# Fitting a nanobody to the helices of a ribosomal subunit interface protein

How does a binder cover a surface that is both greasy and positively charged? On this ribosomal subunit interface protein from Burkholderiaceae, a largely helical site sets aromatic and aliphatic side chains beside arginines, with a histidine and an aspartate nearby. A nanobody has to bury the nonpolar groups while leaving the charges partnered or solvated. The structures and binding outcomes here are all computed predictions, not measured results.

Target: MRRTISDWTFRIMVEIQFENLPQSDAIEAAVNRFVMRLEATLCETTRCRVSVAADASRPVSGGPFFVHIEVDTPEKDLVSDEVSDIDVCVALLNAFHDMQTRARAHMRNERVALSACDRTLAGYRPRA

Starting nanobody: EVQLVESGGGLVQAGGSLRLSCVASGILTDDTIMAWYRQPPGNERDWVATIFDDFISYADSVKGRFTVSRDNAKNTLYLQMNSLEPEDTATYYCWDYDEDIWGQGTLVTVSS

Structure prediction before any mutation:
């Protein structure tokens, strides 16, 4: 089942798909914290899709977890390698680290000024 | 331009304890994601533990024996290692998630 996560500080749509495991608030919270870092790096992202799957061929308590991430940017879509680990937190960390590395490389290639969005958002109060 | 320097490695008897330090040249906050890895002689680098915010995660092989902590005032990450086993012999590295940088490592040798 696909879940959409929004944080009051985010402008990005976060979608999480759980395969062969139940929805988890802990996983959603962890994803949200990692996505904050991606948004800060990329500045202009519209959607982040995270797939978390358990191994359906394993007993309930034993299968590895598989994590895959896709991020939409104005220039192109970024896609992580699928990462697996027996610990879902480790799989999430490694998958988001892979995506963070790709995001940093993407921004170097686009030569976009980094962090201007971060400083503005961190203290921003709309004037209206 | 963040640099990481590990220290505290050495020779210790099995069952003993050792505390490793990783000093960062940048500012550490609760929002900084840091990890410990280790590379046993002749093997690949293995994940040991990660700390970010209130969350700490450990590899199964070290749970209950190792404790990660952080002193932000000193820009230092710690790894307290108790009940050491010969299998814990490795070079231990700290790693900064956001900067994707590694320290030079500190060698821990656990004798039987």
């Amino acid at each position: 089942m696909r879940r959409t996560i929004s944080d009051w500080t985010f402008r990005i749509m976060v979608e999480i798909q759980f395969e062969n495991l139940p929805q988890s608030d802990a996983i959603e919270a962890a994803v949200n914290r990692f996505v904050m870092r991606l948004e800060a790096t990329l500045c202009e992202t519209t959607r982040c899709r995270v797939s978390v799957a358990a191994d359906a061929s394993r007993p309930v308590s034993g299968g590895p977890f598989f994590v895959h991430i896709e991020v939409d940017t104005p220039e192109k879509d970024l896609v992580s390698d699928e990462v697996s680990d027996i610990d879902v937190c480790v799989a999430l960390l490694n998958a988001f680290h892979d995506m963070q590395t790709r995001a940093r490389a993407h921004m170097r290639n686009e030569r976009v000024a980094l962090s201007a969005c971060d400083r503005t958002l961190a203290g921003y109060r709309p004037r209206a | 331009e963040v640099q990481l320097v590990e220290s505290g490695g050495g020779l210790v008897q099995a069952g003993g304890s050792l505390r490793l330090s990783c000093v960062a040249s940048g500012i550490l906050t609760d929002d900084t994601i840091m990890a410990w890895y280790r590379q046993p002689p002749g093997n690949e680098r293995d994940w040991v533990a990660t700390i970010f915010d209130d969350f700490i995660s450990y590899a199964d092989s070290v749970k209950g024996r190792f404790t990660v902590s952080r002193d932000n005032a000193k820009n230092t990450l710690y790894l307290q290692m108790n009940s050491l086993e010969p299998e814990d012999t490795a070079t231990y590295y700290c790693w900064d998630y956001d900067e994707d940088i590694w320290g030079q490592g500190t060698l821990v040798t656990v004798s039987s």

Numbering runs sequentially along each chain, without an antibody scheme. Each step edits the template, the best design up to that point.

In the starting model, the binder's CDR1 meets target Arg37 through Asp31 and Ile33, with Ile33 also touching Phe34. In CDR2, Phe52 lies against Arg33 and Phe34, and Asp53 pairs with Arg33. Framework Trp47 covers Val90. CDR3 brings Trp95, Tyr97 and Asp100 to target His97, and Asp98 to Arg37 and Arg104.

## Step 1: D31N+D98G+D100N

D31N+D98G+D100N is strongly disfavored by the calculation. In the template, binder Asp31 makes a backbone hydrogen bond with target Arg37, Asp98 salt-bridges that arginine, and Asp100 hydrogen-bonds to His97. The variant finds no reliable pose. Stripping three carboxylates opposite a basic surface is a plausible cause, though their effects cannot be separated. The template stays.

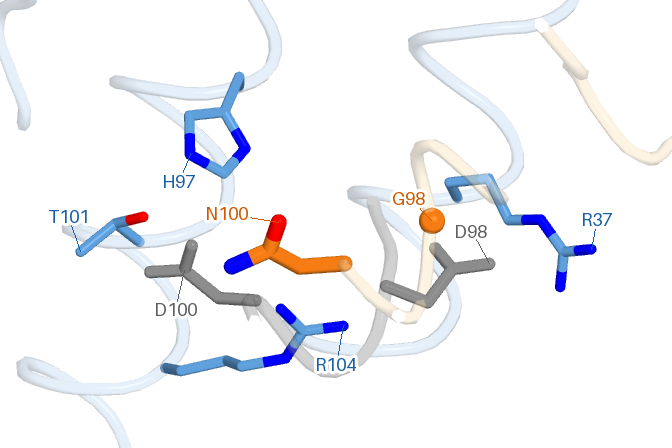
D98G and D100N near target Arg37, His97 and Arg104, with old side chains gray, new ones orange and target residues blue. Here and below, any dashes link polar atoms that lie close in one sampled model; the text follows the consensus of the predictions, so the two can differ.

## Step 2: T32D+D53E

T32D+D53E leaves predicted affinity about the same. Binder Glu53 reproduces the packing and salt bridge of Asp53 with target Arg33, whose flexibility probably accommodates either length of acid. Binder position 32 only grazes Arg37 before and after, while binder Asp60 comes near the like-charged target Asp87. Neither edit is kept.

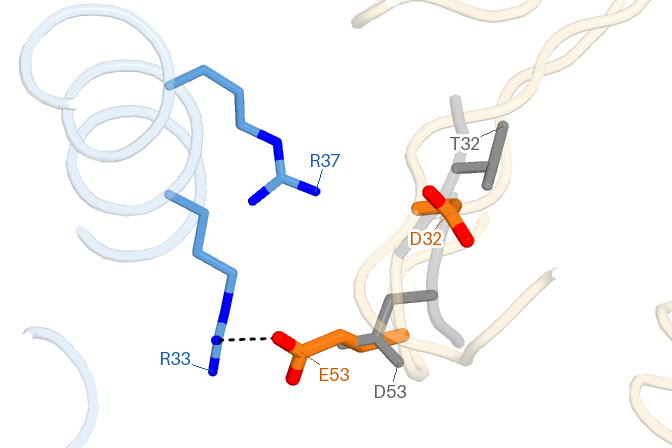
D53E and T32D with target Arg33 and Arg37.

## Step 3: T32D+F52I

With T32D+F52I, predicted affinity increases. Binder Ile52 packs against target Arg33 and Phe34 just as the phenylalanine did, and Asp32 still hardly reaches Arg37, so the contacts offer no explanation. A compact, branched side chain may fit this helix better than a ring. Since T32D brought no gain in the previous pairing, F52I is the likelier contributor, but it is not isolated. Both edits enter the template.

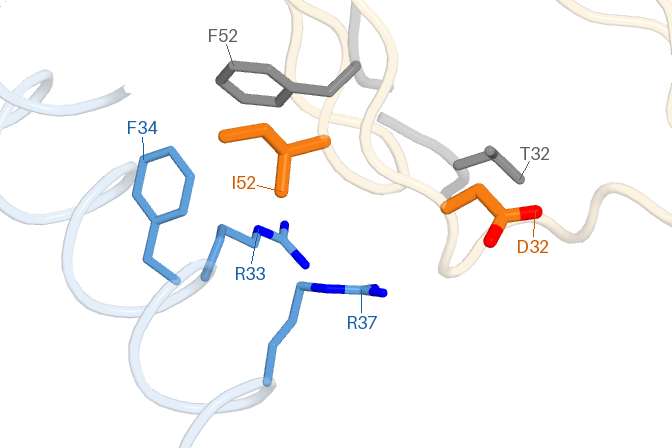
F52I and T32D beside target Arg33, Phe34 and Arg37.

## Step 4: I33Q+W95V+D98W

I33Q+W95V+D98W is predicted to be severely damaging, and no convincing complex emerges. Binder Ile33 had covered target Phe34 and Arg37, Trp95 had covered Leu93 and His97, and Asp98 had paired with Arg37 and Arg104. The edits make a nonpolar contact polar, shrink a broad ring and replace a paired charge with bulk. Any of these could be responsible, and all are dropped.

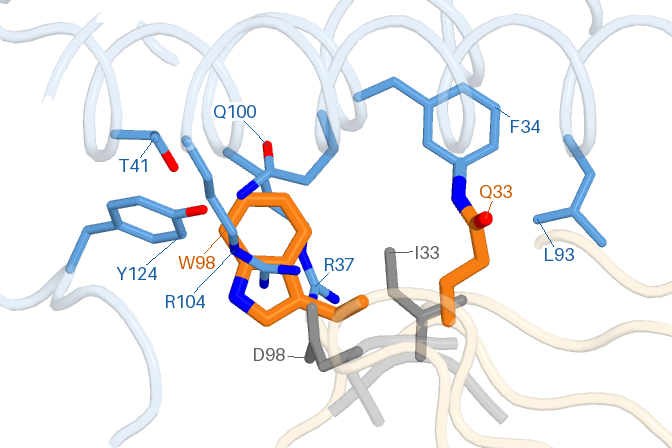
D98W and I33Q among target residues including Phe34, Arg37 and Arg104.

## Step 5: I52V+F55Y+D98G

The I52V+F55Y+D98G variant is predicted to bind worse. Binder Val52 touches target Ala30 and Arg33 but gives up Phe34, and the ring at 55 shifts from Ala30 to Ala26 and Ala29. Gly98 cannot make the salt bridges to Arg37 and Arg104, and binder Asp31 and Ile33 also let go of Arg37. Weaker engagement of that arginine may account for some of the loss. The template is unchanged.

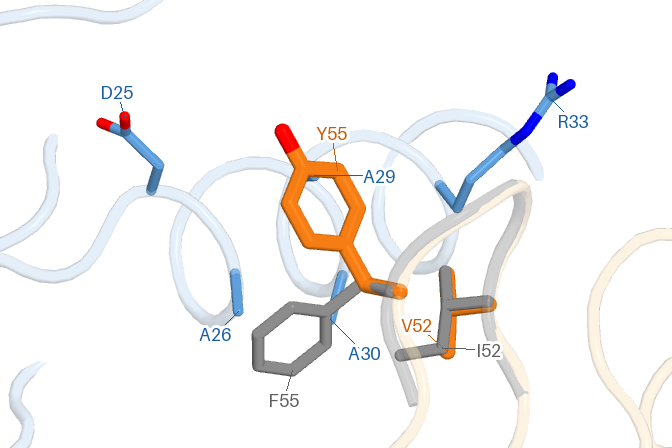
F55Y and I52V near target Ala26, Ala29, Ala30 and Arg33, with the old binder laid onto the new pose.

## Step 6: F55Y

F55Y alone is favored by the calculation. Binder Phe55 packed only on target Ala30, whereas the tyrosine spreads over Ala29, Ala30 and Arg33 and hydrogen-bonds to the backbone of Ala26. Alanines leave a helix face low and its backbone accessible, which appears to suit a ring with a polar tip. This points to I52V, D98G or both as the trouble in step 5. Tyr55 is carried forward.

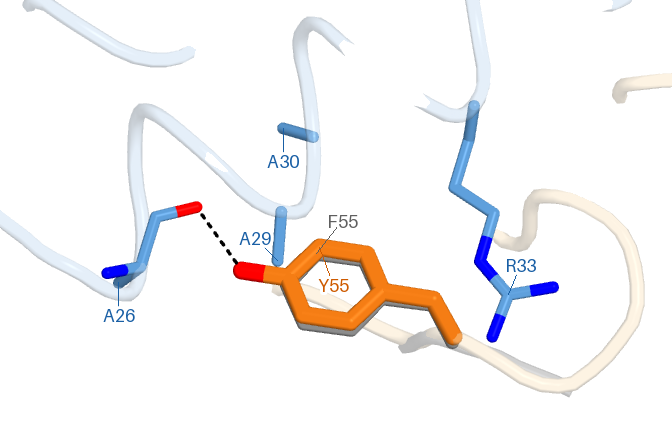
F55Y against target Ala26, Ala29, Ala30 and Arg33.

## Step 7: I52R

Predicted affinity decreases sharply with I52R. Binder Ile52 sat against target Arg33 and Phe34, and with arginine there the model settles on no dependable pose. A long cation is presumably unwelcome between another arginine and a nonpolar ring. Isoleucine stays.

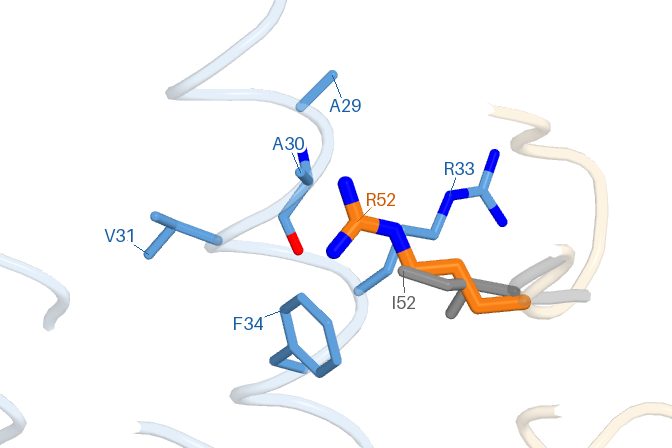
I52R near target Ala30, Arg33 and Phe34, with the variant laid onto the earlier design's pose.

## Step 8: Y97K

Y97K is predicted to bind far worse. Binder Tyr97 packs among target Phe34, Leu93, Phe96, His97 and Gln100 and hydrogen-bonds to the backbone of Phe96 and His97. The lysine variant has no trustworthy pose, probably because it trades that broad ring for a thin chain and brings charge into a mostly nonpolar pocket. The edit is discarded.

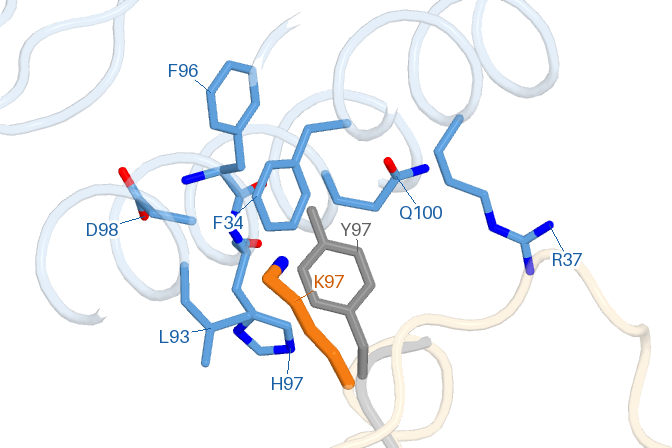
Y97K near target Phe34, Leu93, Phe96 and His97, with the variant laid onto the earlier design's pose.

## Step 9: Y97H

The calculation heavily disfavors Y97H, which also yields no credible complex. Histidine keeps an aromatic ring, but one that is smaller and more polar. It seems unable to match tyrosine's reach from target Phe34 across to the Phe96 backbone, so aromatic character alone looks insufficient. The template retains Tyr97.

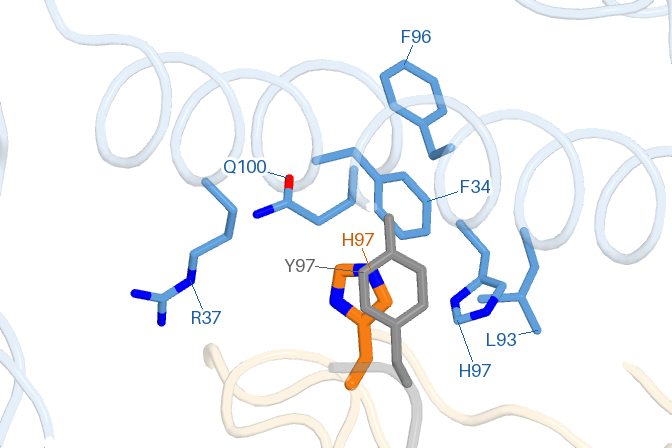
Y97H amid target Phe34, Leu93, Phe96 and His97.

## Step 10: I33V+D100N

I33V+D100N is predicted to be very damaging. Binder Ile33 loses a methyl group where it packed on target Phe34 and Arg37, and Asp100 loses its charge beside His97. Both edits look conservative, yet the pose becomes uncertain. Each position was also changed in an earlier variant that lost its pose, so neither can be singled out. Both revert.

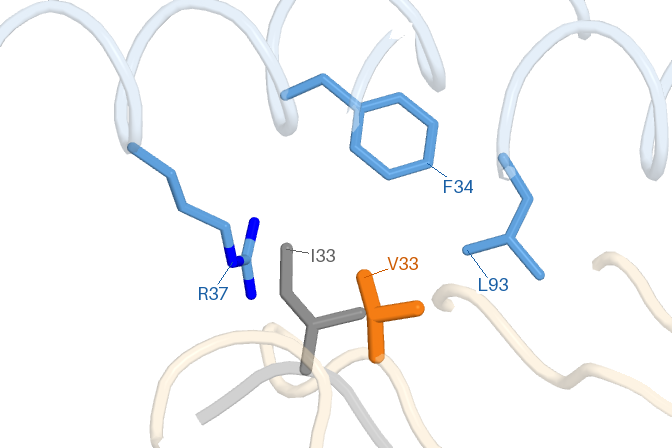
I33V with target Phe34, Arg37 and Leu93.

## Step 11: D31Q+T50Y+D100L

For D31Q+T50Y+D100L, predicted affinity decreases steeply, with no well-defined complex. Binder Asp31 and Thr50 had only brushed target Arg37 and Leu93 respectively, while Asp100 rested on His97. Tyrosine may crowd the space at 50, or the repeated removal of Asp100 may be what matters. None is adopted.

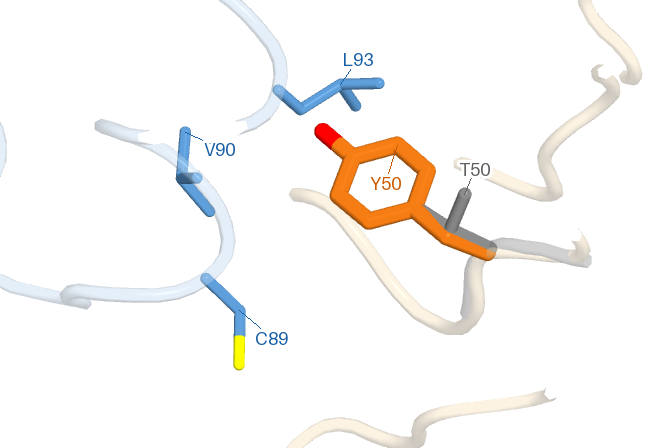
T50Y near target Cys89, Val90 and Leu93, with the variant laid onto the earlier design's pose.

## Step 12: D54L

D54L is disfavored by the calculation. Binder Asp54 salt-bridges target Arg33, whereas leucine makes no lasting contact. Binder Asp31 picks up a bridge to Arg33 and Asp53 packs against it, but Tyr55 leaves Ala30. Tyr97 gains Arg37 while losing Gln100 and a hydrogen bond to His97. The acid thus seems to help seat the loops in this template, and it stays.

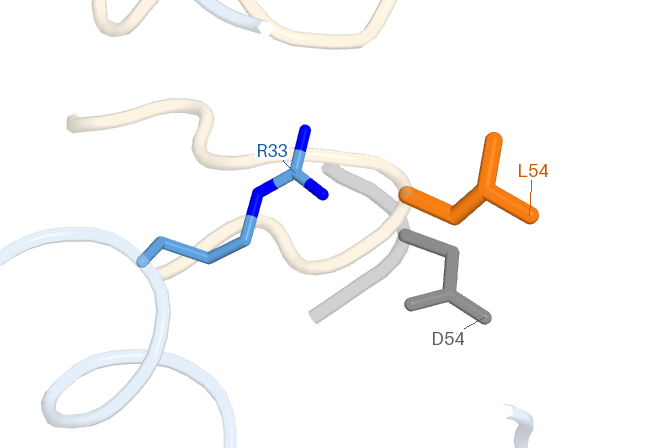
D54L beside target Arg33.

## Step 13: T50L+D53G+Y55I

T50L+D53G+Y55I is predicted to be advantageous. Binder Leu50 packs on target Cys89 and Leu93, a nonpolar patch that threonine scarcely reached. Binder position 53 remains marginal to Arg33, and Ile55 keeps only Ala30, surrendering tyrosine's hydrogen bond. Elsewhere, binder Ile52 gains Ala30 and Asp31 pairs with Arg33, while Trp47 leaves Cys89 and Tyr97 shifts from Gln100 toward Arg37. Better nonpolar packing may outweigh the losses, but the credit belongs to the set, and all three join the template.

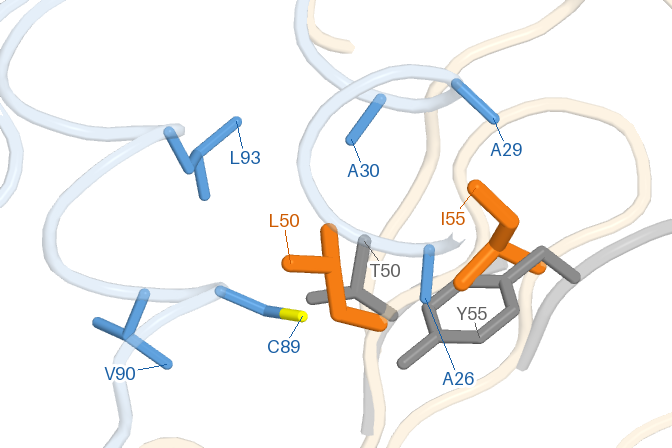
Y55I and T50L with target Ala30, Cys89 and Leu93, the old binder laid onto the new pose.

## Step 14: D31P+I55V+S57D

D31P+I55V+S57D is predicted to bind better. Binder Pro31 abandons the aspartate's contacts with target Arg33 and Arg37, but neighboring Asp30 now packs, hydrogen-bonds and salt-bridges with Arg37. Proline may shape CDR1 to present that acid. Val55 touches Ala26 in place of Ala30. Asp57 packs on Cys89 while approaching target Asp87, a repulsion the combination apparently absorbs. All three are carried forward.

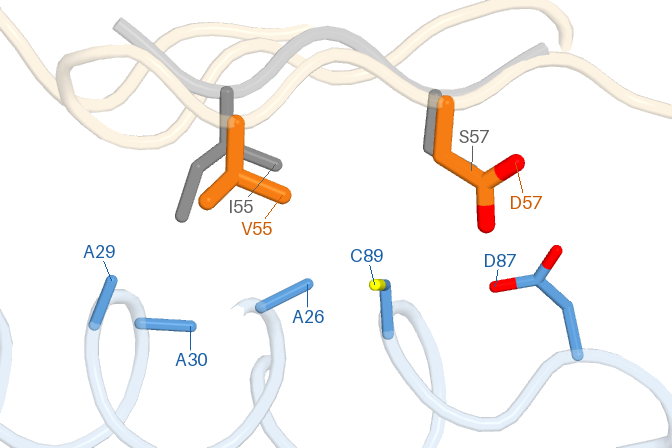
I55V and S57D near target Ala26, Ala30, Asp87 and Cys89.

## Step 15: D30E+D32Q+Y58R

D30E+D32Q+Y58R is predicted to be tolerated, with no clear gain. Binder Glu30 loses its hold on target Arg37, Gln32 loses the aspartate's salt bridges to Arg33 and Arg37, and Arg58 barely reaches Asp87, like the tyrosine before it. Binder Leu50 and Val55 also slip off Leu93 and Ala26. Pro31 may compensate, since it now packs on Arg33 and Met36 and makes a backbone hydrogen bond with Arg37. The template stands.

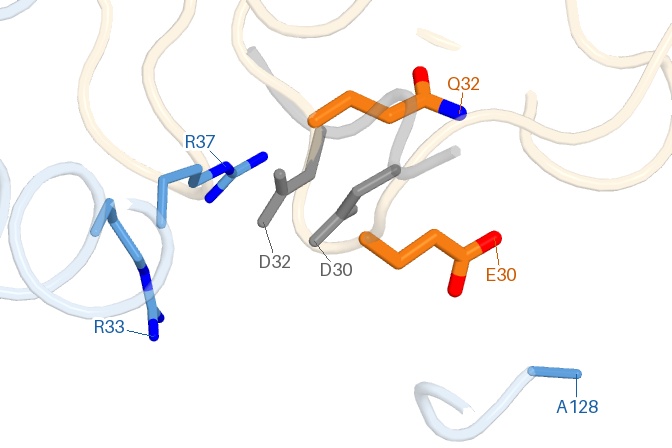
D32Q and D30E near target Arg33 and Arg37.

## Step 16: L50T+I52F+V55F

Predicted affinity decreases greatly with L50T+I52F+V55F, which restores three starting residues. Binder Thr50 loses leucine's packing on target Cys89 and Leu93. Phe52 keeps Ala30 and Phe34 and reaches Cys89, but swaps packing on Arg33 for a backbone hydrogen bond, and binder Ile33 leaves Arg33 too. Phe55 touches Ala26 as valine did. The rings may fit the helix poorly, consistent with step 3, though the contacts only partly explain so large a drop. The edits are set aside.

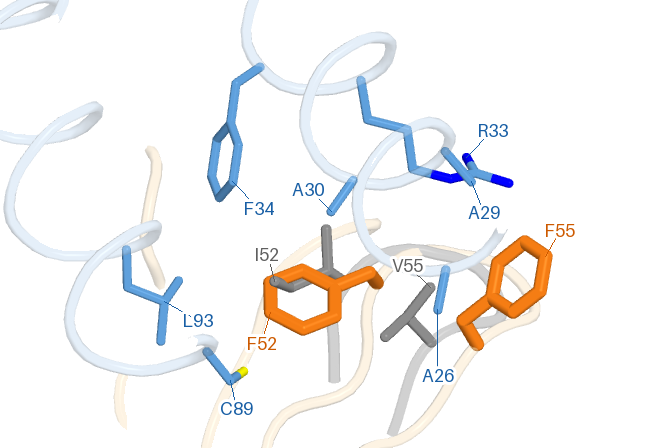
I52F and V55F against target Ala26, Ala30, Arg33, Phe34 and Cys89.

## Step 17: L50V

L50V makes little difference to predicted affinity. Binder Val50 merely skims target Cys89, Val90 and Leu93, where leucine packed on Cys89 and Leu93. That packing therefore seems dispensable, which cautions against attributing steps 13 and 16 to it. Leu50 remains.

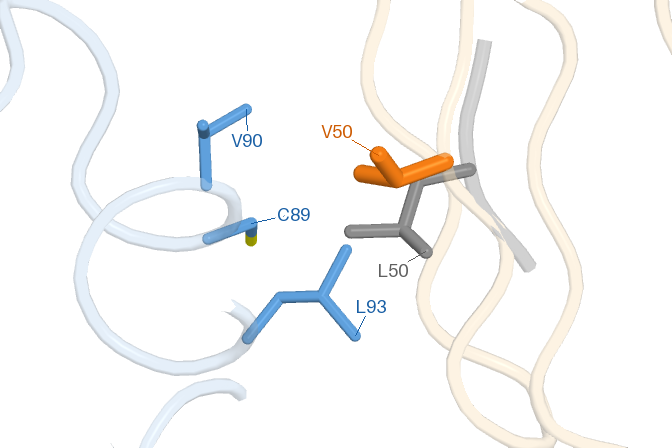
L50V facing target Cys89, Val90 and Leu93.

## The resulting design

The best design is the template from step 14, which differs from the start by D31P+T32D+T50L+F52I+D53G+F55V+S57D. It is predicted to bind far better than the starting nanobody, and its interface is modelled with confidence.

Final nanobody: EVQLVESGGGLVQAGGSLRLSCVASGILTDPDIMAWYRQPPGNERDWVALIIGDVIDYADSVKGRFTVSRDNAKNTLYLQMNSLEPEDTATYYCWDYDEDIWGQGTLVTVSS

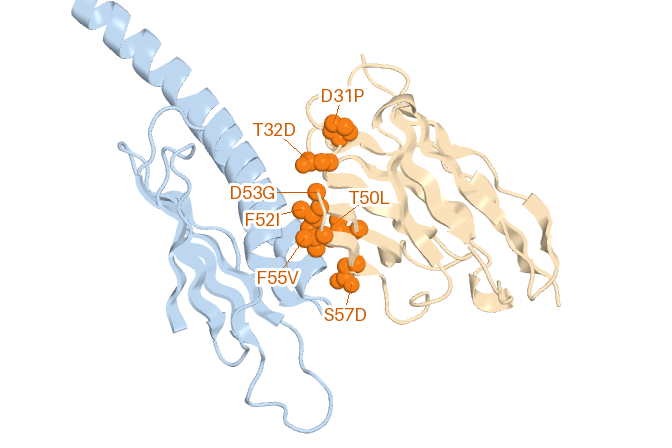
The whole final complex, with the target pale blue, the binder pale orange and side chains that differ from the start as orange spheres.

## What this target wants

The predictions favor a nonpolar center bordered by acids. Binder Tyr97 fills the pocket formed by target Phe34, Leu93, Phe96 and His97, and neither lysine nor histidine substitutes for it. Isoleucine is the preferred residue at 52, against Ala30, Arg33 and Phe34. Binder Ile33, Trp95 and Asp100 are worth preserving, although they were only altered in combinations, and the unedited Trp47 covers target Val90.

Around target Arg33 and Arg37, the calculation favors carboxylates. Every variant lacking binder Asp98 is predicted to bind worse, always alongside other edits, and removing Asp54 alone carries a predicted cost. Asp30 and Asp32 pair with these arginines in the final model but appear replaceable. There is also latitude at 50, where leucine or valine serves, and at 55, where tyrosine improves on phenylalanine and smaller aliphatic residues feature in favored combinations.

The predictions argue against positive charge at binder position 52 or 97, a smaller ring at 97, a joint return to Thr50, Phe52 and Phe55, and wholesale loss of the acids facing the target's arginines and His97.